Engineer: The target is the ribosomal processing cysteine protease Prp from Pectinatus.

Target sequence: MIKITVIRNSAEKVMGLLIKGHSGTGAYGSDIVCAAVSALAQSVILSLTEHVKSKTDFDIRPGYLYLTLQDQPTEITEAVFSVALLGFREIKRNNPKNVTISNSRG

Starting nanobody, numbered sequentially along the chain: DVQLVESGGGVVQPGGSLRLSCVASGYTISNSAVGWYRQAPGKEREKVAHIGFDGEITYADSAKGRFTISRDESKNTVYLQMNSLRPEDTAAYYCRALTIELERLYWGQGTLVTVSS

This is the structural model for those sequences.
Amino acid sequence: MIKITVIRNSAEKVMGLLIKGHSGTGAYGSDIVCAAVSALAQSVILSLTEHVKSKTDFDIRPGYLYLTLQDQPTEITEAVFSVALLGFREIKRNNPKNVTISNSRG
Amino acid sequence: DVQLVESGGGVVQPGGSLRLSCVASGYTISNSAVGWYRQAPGKEREKVAHIGFDGEITYADSAKGRFTISRDESKNTVYLQMNSLRPEDTAAYYCRALTIELERLYWGQGTLVTVSS
Repeated sequence: MIKITVIRNSAEKVMGLLIKGHSGTGAYGSDIVCAAVSALAQSVILSLTEHVKSKTDFDIRPGYLYLTLQDQPTEITEAVFSVALLGFREIKRNNPKNVTISNSRG
Repeated sequence: DVQLVESGGGVVQPGGSLRLSCVASGYTISNSAVGWYRQAPGKEREKVAHIGFDGEITYADSAKGRFTISRDESKNTVYLQMNSLRPEDTAAYYCRALTIELERLYWGQGTLVTVSS
């Protein structure tokens, strides 16, 4: 089970992502889902840090990945996150027993 | 309820030192990524220092060499030691925690630091 938590501020803009439960110990098909989720999340991190130059705190460890914006969201950071969020929804649609997506406040 | 409470702010002369504390209640700080942020009047809030879940530390360029972030799990507290303070460091200082357990981002209420002669 991969749990994706989208952290939003009071204006419903994305402040960050927390992804739990991805590991290399699952079945082959489960590993593919973990790889897809991880690739989307890491692409957001790279886009924010290397292209947008948005100040971002992040870490990638066995069992979790997080990233949080240091500053308030912008239209540009929202666009970057939207790519990953749409991708997560598609992965969940095709793997409903393996992926959950929820929102939290931040 | 989860609460972050900052303390240790005050008025100090340039070149002085202060140690800020961020005490967590309602959860264990060891399961948090914690940052110190500051906001001067009329300016945007900015990161000063950050300590991740595994203890990895980063600093803003303005803080490197002068400020030290640390975590004391026995006291459920994160500190910011601020040395060689300058008038430009005058701001409200806030701690922010991302908790894995609660899956939320929390802010403290802030503590004021004033550096003036």

Analyst: Every structure and outcome here is computed by a model, and none comes from a binding measurement.

Engineer: The first candidate is R96M, in the binder's CDR3. The arginine forms a salt bridge with the target's D57 and hydrogen bonds with T68 and the backbone of L69. What does methionine do?

Analyst: Predicted affinity decreases sharply, and the model cannot place the binder reliably. Methionine is long but uncharged and donates no side-chain hydrogen bonds, so it probably removes a polar anchor. The starting design remains the reference.

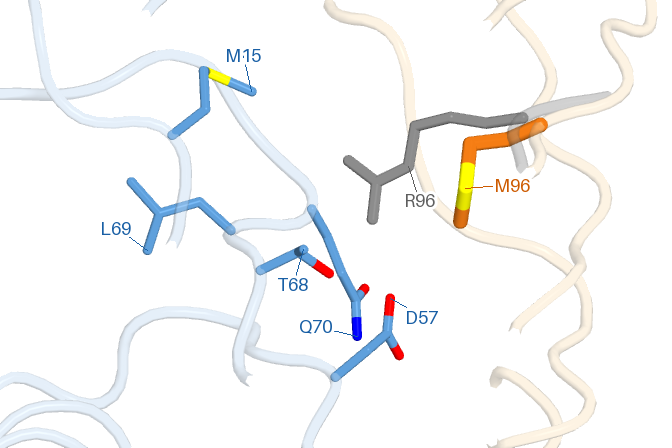
R96M overlaid on the reference pose near target D57, T68 and L69, with the old side chain gray, the new one orange and target residues blue. The close-ups each come from a single predicted structure, whose polar contacts are dashed; only those that persist from model to model count as bonds in the text.

Engineer: What about F53L in CDR2, where the phenylalanine rests against the target's Y64 and Y66?

Analyst: The modelled interface improves, and this becomes the reference. Leucine keeps only the Y64 contact. Elsewhere, binder E103 settles against target T5 while binder I100 leaves Y64. A compact hydrophobic side chain may fit more easily here, though the contacts alone don't explain the gain.

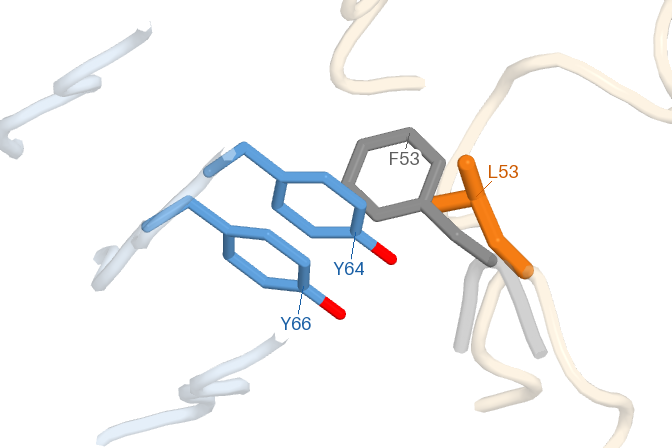
F53L beside target Y64 and Y66.

Engineer: Next, R96Q comes with I100D. R96 holds target D57, T68 and L69, while I100, also in CDR3, lies against target L18 and K20 and hydrogen-bonds to K20 through its backbone.

Analyst: This is expected to be a much weaker binder, with no dependable pose, so neither change is kept. Glutamine cannot replace the salt bridge, which fits the methionine result. Aspartate beside the hydrophobic L18 may add a cost, but the two effects can't be separated.

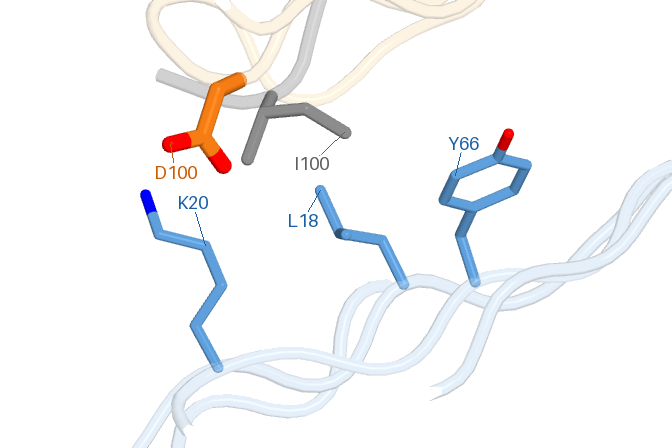
I100D overlaid on the reference pose near target L18, K20 and Y66.

Engineer: L105 in CDR3 touches the target's I7 and G106 and shares a backbone hydrogen bond with its R105. How does L105Q fare?

Analyst: The modelled interface deteriorates badly, leaving the binder's position uncertain, and leucine stays. Glutamine has the same backbone groups, so the likely trouble is a polar amide on a surface that suits a hydrocarbon.

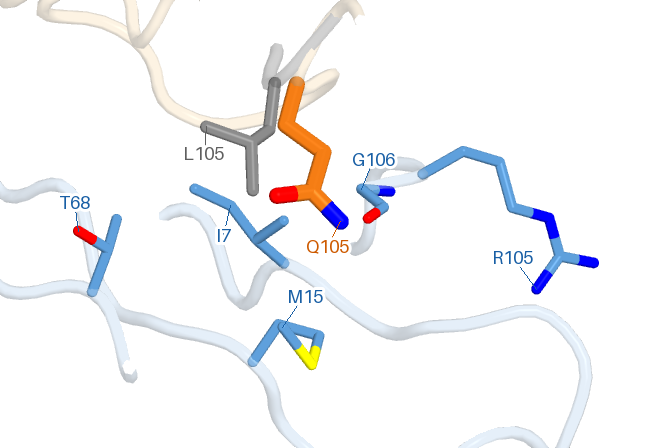
L105Q overlaid on the reference pose near target I7, R105 and G106.

Engineer: Now two CDR3 changes, T99D and I100F. T99 only grazes target L18, and I100 sits against L18 and K20.

Analyst: Predicted affinity increases, and both enter the reference. D99 still only grazes L18. F100 keeps the backbone bond to K20 and lies against target L18, Y64 and Y66. Binder H50 gains contact with Y66, and binder D54 trades contact with target R61 for a hydrogen bond to Y64. A ring plausibly suits that tyrosine-rich patch, but the credit belongs to the pair.

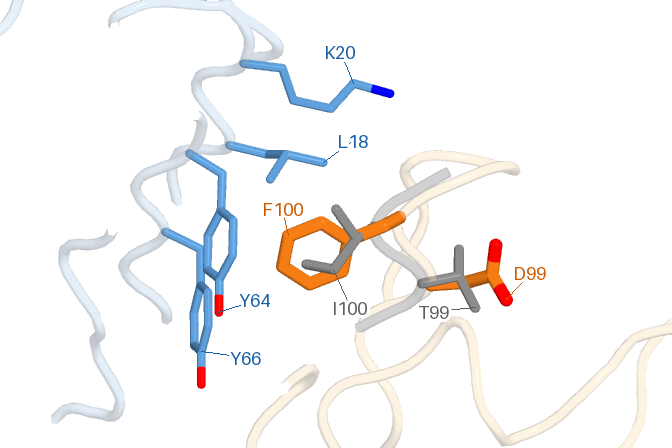
T99D and I100F with target L18, K20, Y64 and Y66.

Engineer: Back in CDR2, L53 leans on the target's Y64. What happens with L53Q?

Analyst: That is expected to hurt, so the reference keeps leucine. Glutamine hardly reaches Y64, and binder D54 loses its hydrogen bond to that tyrosine. A polar side chain probably covers the ring less well.

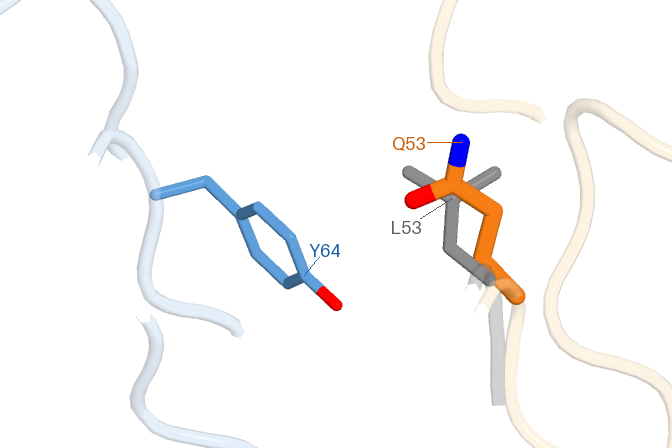
L53Q next to target Y64.

Engineer: And L105Y? In the reference, the leucine contacts target T68 and G106 and pairs its backbone with R105.

Analyst: The candidate is expected to be a far weaker binder and is set aside. No trustworthy pose emerges, so the reason is an inference: a broad, rigid ring with a hydroxyl may not fit where leucine does.

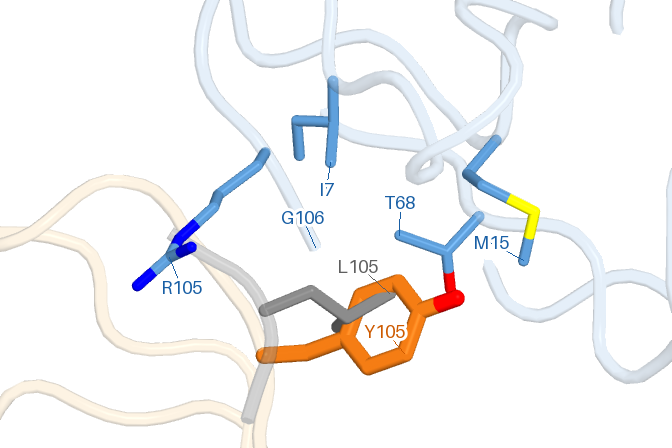
L105Y among target I7, M15, T68, R105 and G106.

Engineer: E56R reverses a charge in CDR2. The glutamate forms a salt bridge with target R61 but also sits near the negative D59.

Analyst: Predicted affinity is essentially unchanged, and E56 stays. Arginine forms a salt bridge with D59 but now sits near the positive R61. Each charge finds one attractive and one repulsive neighbour, so the effects probably cancel.

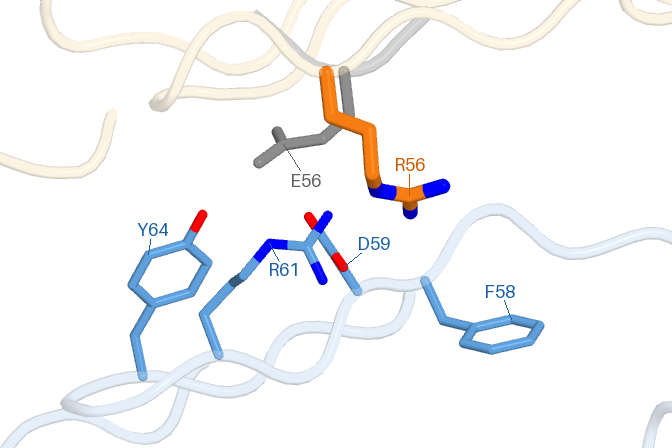
E56R near target D59, R61 and Y64.

Engineer: Take E56K together with F100P. E56 pairs with target R61, while F100 touches L18, Y64 and Y66 and bonds to K20 through its backbone.

Analyst: The modelled interface deteriorates greatly, and both are dropped. K56 has no lasting target contact, and P100 retains only the backbone bond to K20. New contacts from binder L53 and D54 don't make up for it. Since arginine is tolerated at 56, proline constraining CDR3 is a reasonable suspect, but neither change is isolated.

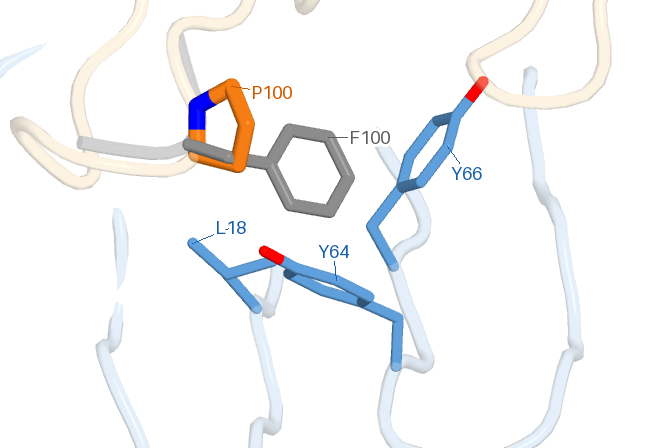
F100P with target L18, Y64 and Y66.

Engineer: What about F100N alone, replacing the ring that lies against target L18, Y64 and Y66?

Analyst: The modelled interface is about as good as before, and the reference keeps F100. Asparagine gives up the ring's contacts but adds a hydrogen bond to target K20 alongside the backbone one. Binder framework residue R45 also engages target Q70 and D71, while binder H50 loses its contacts. The polar gains may offset the lost packing, so a ring is not essential here.

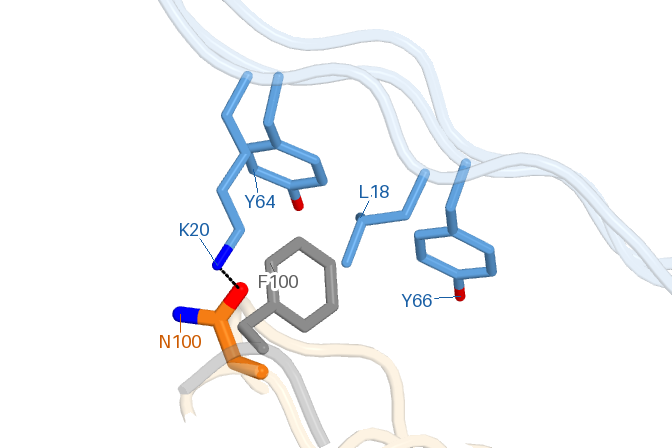
F100N with target L18, K20, Y64 and Y66.

Engineer: L98 in CDR3 rests on the target's Y66. How does L98F do?

Analyst: It is expected to hurt a great deal, so leucine stays. Phenylalanine actually touches more of the target, reaching I7 and L18 as well as Y66, but binder H50 loses Y66 and D54 loses its bond to Y64. The larger ring may wedge its neighbours out of place. Touching more residues need not mean a better fit.

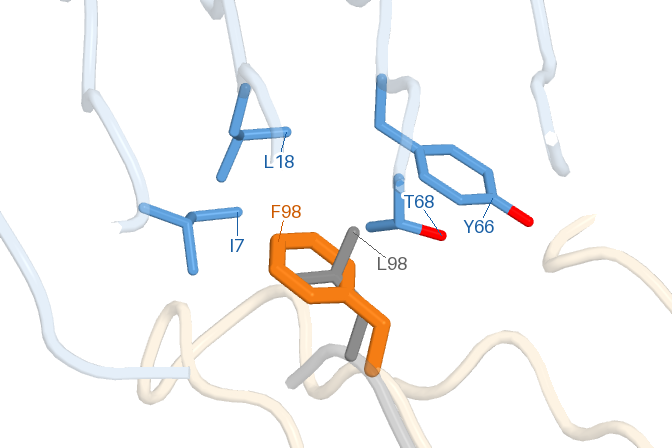
L98F among target I7, L18, Y66 and T68.

Engineer: Then L105M, again at the leucine that touches target T68 and G106 and pairs with R105.

Analyst: Predicted affinity holds level, and L105 is retained. Methionine preserves those interactions and also reaches target I7 and M15. Set beside glutamine and tyrosine, this suggests the site accepts a nonpolar side chain that is slim or flexible enough to fit.

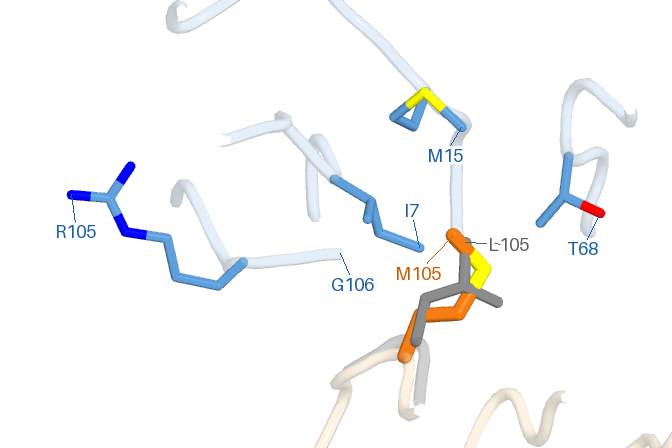
L105M among target I7, M15, T68, R105 and G106.

Engineer: What does L53W do to the leucine's contact with target Y64?

Analyst: This is expected to be a weaker binder, and the reference stands. Tryptophan still lies against Y64 but gains no new partner, and binder D54 loses its hydrogen bond there. Leucine outperforms phenylalanine, tryptophan and glutamine, which points to a preference for modest size and nonpolar character.

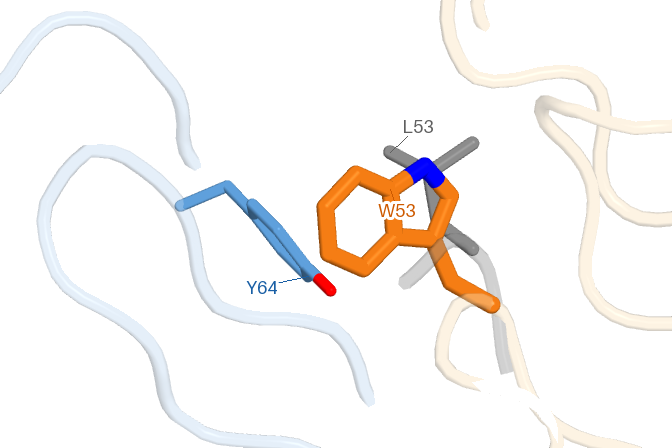
L53W against target Y64.

Engineer: Consider E103V in CDR3. The glutamate forms salt bridges with target K3 and K20, hydrogen-bonds to T5, touches L18 and makes a backbone bond to S104.

Analyst: Predicted affinity decreases steeply, so E103 stays. Valine touches T5, I7 and L18 and keeps the S104 bond, but both salt bridges vanish, as does the backbone pairing of binder L105 with target R105. Hydrophobic contact apparently cannot replace an acid between two lysines.

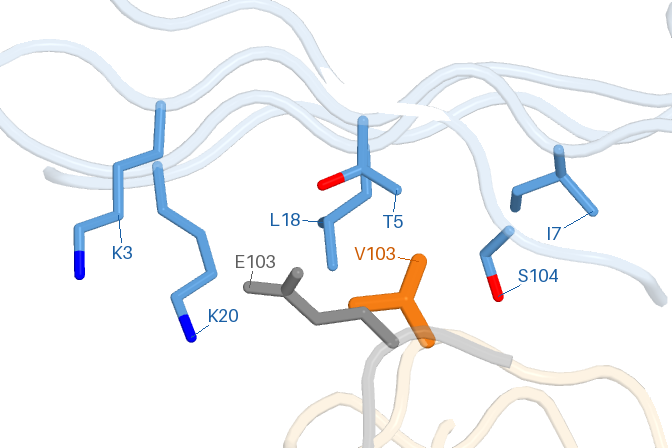
E103V with target K3, T5, I7, L18, K20 and S104.

Engineer: And F100L, at the ring that touches target L18, Y64 and Y66?

Analyst: The modelled interface deteriorates, and phenylalanine is kept. Leucine contacts L18 and K20 and holds the backbone bond, but reaches neither tyrosine. It likely falls between two workable options, lacking both the ring's reach and asparagine's extra hydrogen bond.

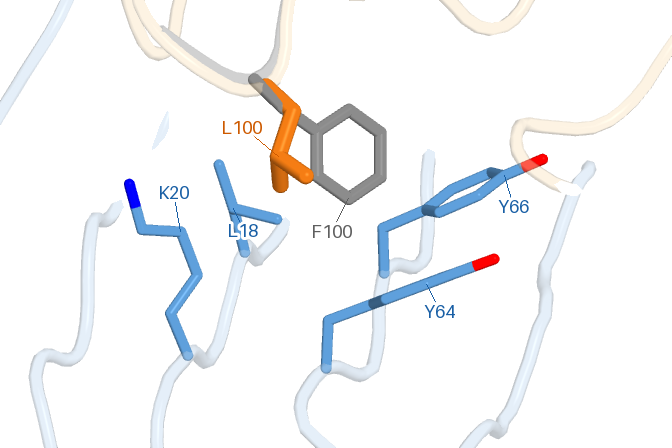
F100L with target L18, K20, Y64 and Y66.

Engineer: V34M is in CDR1, where the valine makes no consistent contact with the target. What is the result?

Analyst: It is expected to help, and M34 joins the reference. Methionine doesn't engage the target either. Binder R45 gains hydrogen bonds to target Q70 and D71, while H50 loses its contacts and D54 its bond to Y64. The effect may come through the nanobody's internal packing, but F100N shows the same shifts without a gain, so they don't explain it.

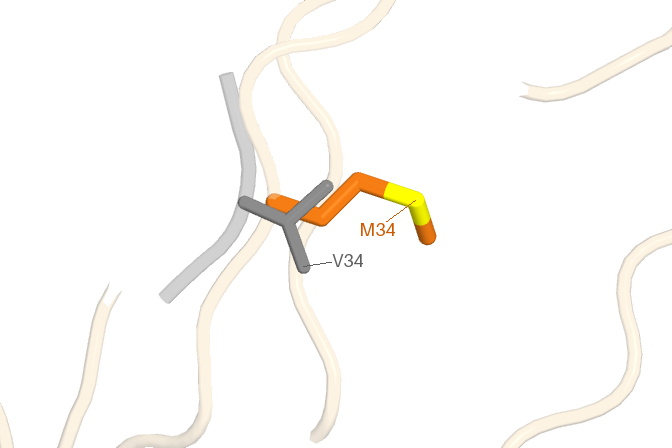
V34M, with no target residue close enough to draw.

Engineer: Now A33D with L105V. A33 in CDR1 just brushes target Y66, and L105 contacts I7, T68 and G106 while pairing with R105.

Analyst: Together they are expected to hurt severely, and the model finds no convincing pose. Both are discarded. Aspartate may be poorly accommodated beside the tyrosine ring, or valine may be too short for the leucine's site. This candidate can't distinguish the two.

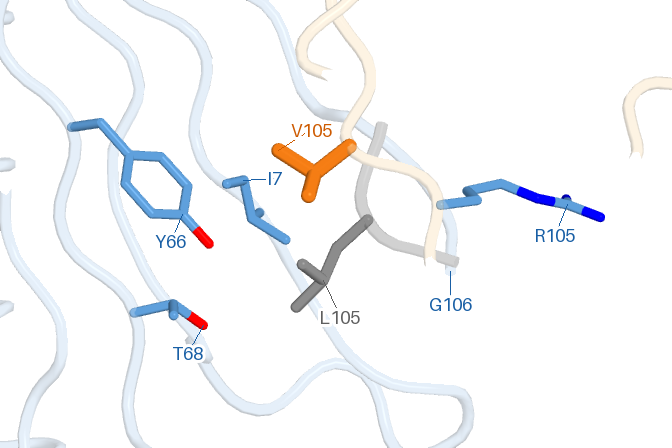
L105V near target I7, Y66, T68, R105 and G106.

Engineer: What about N31T in CDR1? The asparagine has no stable target contact.

Analyst: Predicted affinity increases, and the change is carried forward. Threonine also stays clear of the target, and the only contact difference is that binder E103 loses its hydrogen bond to target T5. That doesn't account for the gain, which might reflect the shape of CDR1.

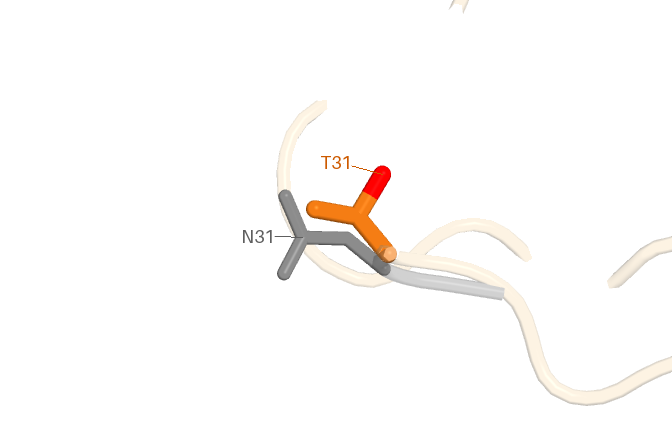
N31T, with no target residue within drawing range.

Engineer: Which design is best overall?

Analyst: The one carrying N31T, V34M, F53L, T99D and I100F. It is expected to be a much stronger binder than the starting design, and its interface is modelled with confidence.

Final sequence: DVQLVESGGGVVQPGGSLRLSCVASGYTISTSAMGWYRQAPGKEREKVAHIGLDGEITYADSAKGRFTISRDESKNTVYLQMNSLRPEDTAAYYCRALDFELERLYWGQGTLVTVSS

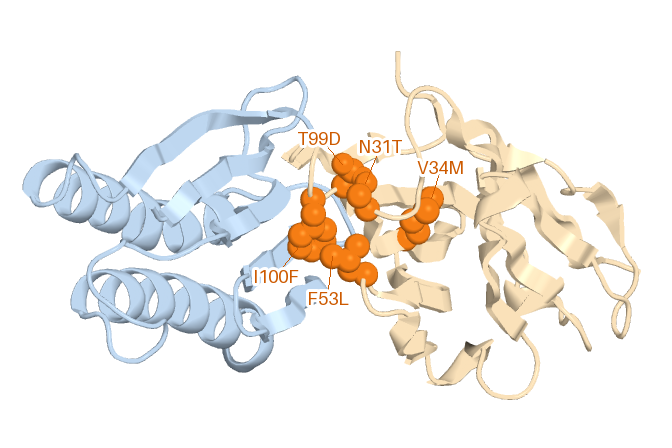
The final complex, with the target pale blue, the binder pale orange and side chains that differ from the start as orange spheres.

Engineer: So what does this target want from a binder?

Analyst: The predictions favor a CDR3 with two charged anchors: R96 facing target D57 and T68, and E103 between target K3 and K20. They also favor leucine or methionine at binder 105, near target I7 and G106, with its backbone paired to R105.

Around the target's tyrosines, the predictions prefer leucine at binder 98 against Y66 and at 53 beside Y64. Binder 100 does well with phenylalanine spanning L18, Y64 and Y66, or with asparagine bonding to K20, and less well with leucine.

In the final model, binder framework residues Y37 and K47 also hold target D57, R45 engages Q70 and D71, and binder D54 and E56 pair with target R61, although position 56 tolerates arginine. Away from the interface, M34 and T31 are favored for reasons the contacts leave open.

The predictions argue against removing the charge at binder 96 or 103, placing glutamine at 53 or 105, and putting aromatic bulk at 53, 98 or 105, even where it touches more of the target.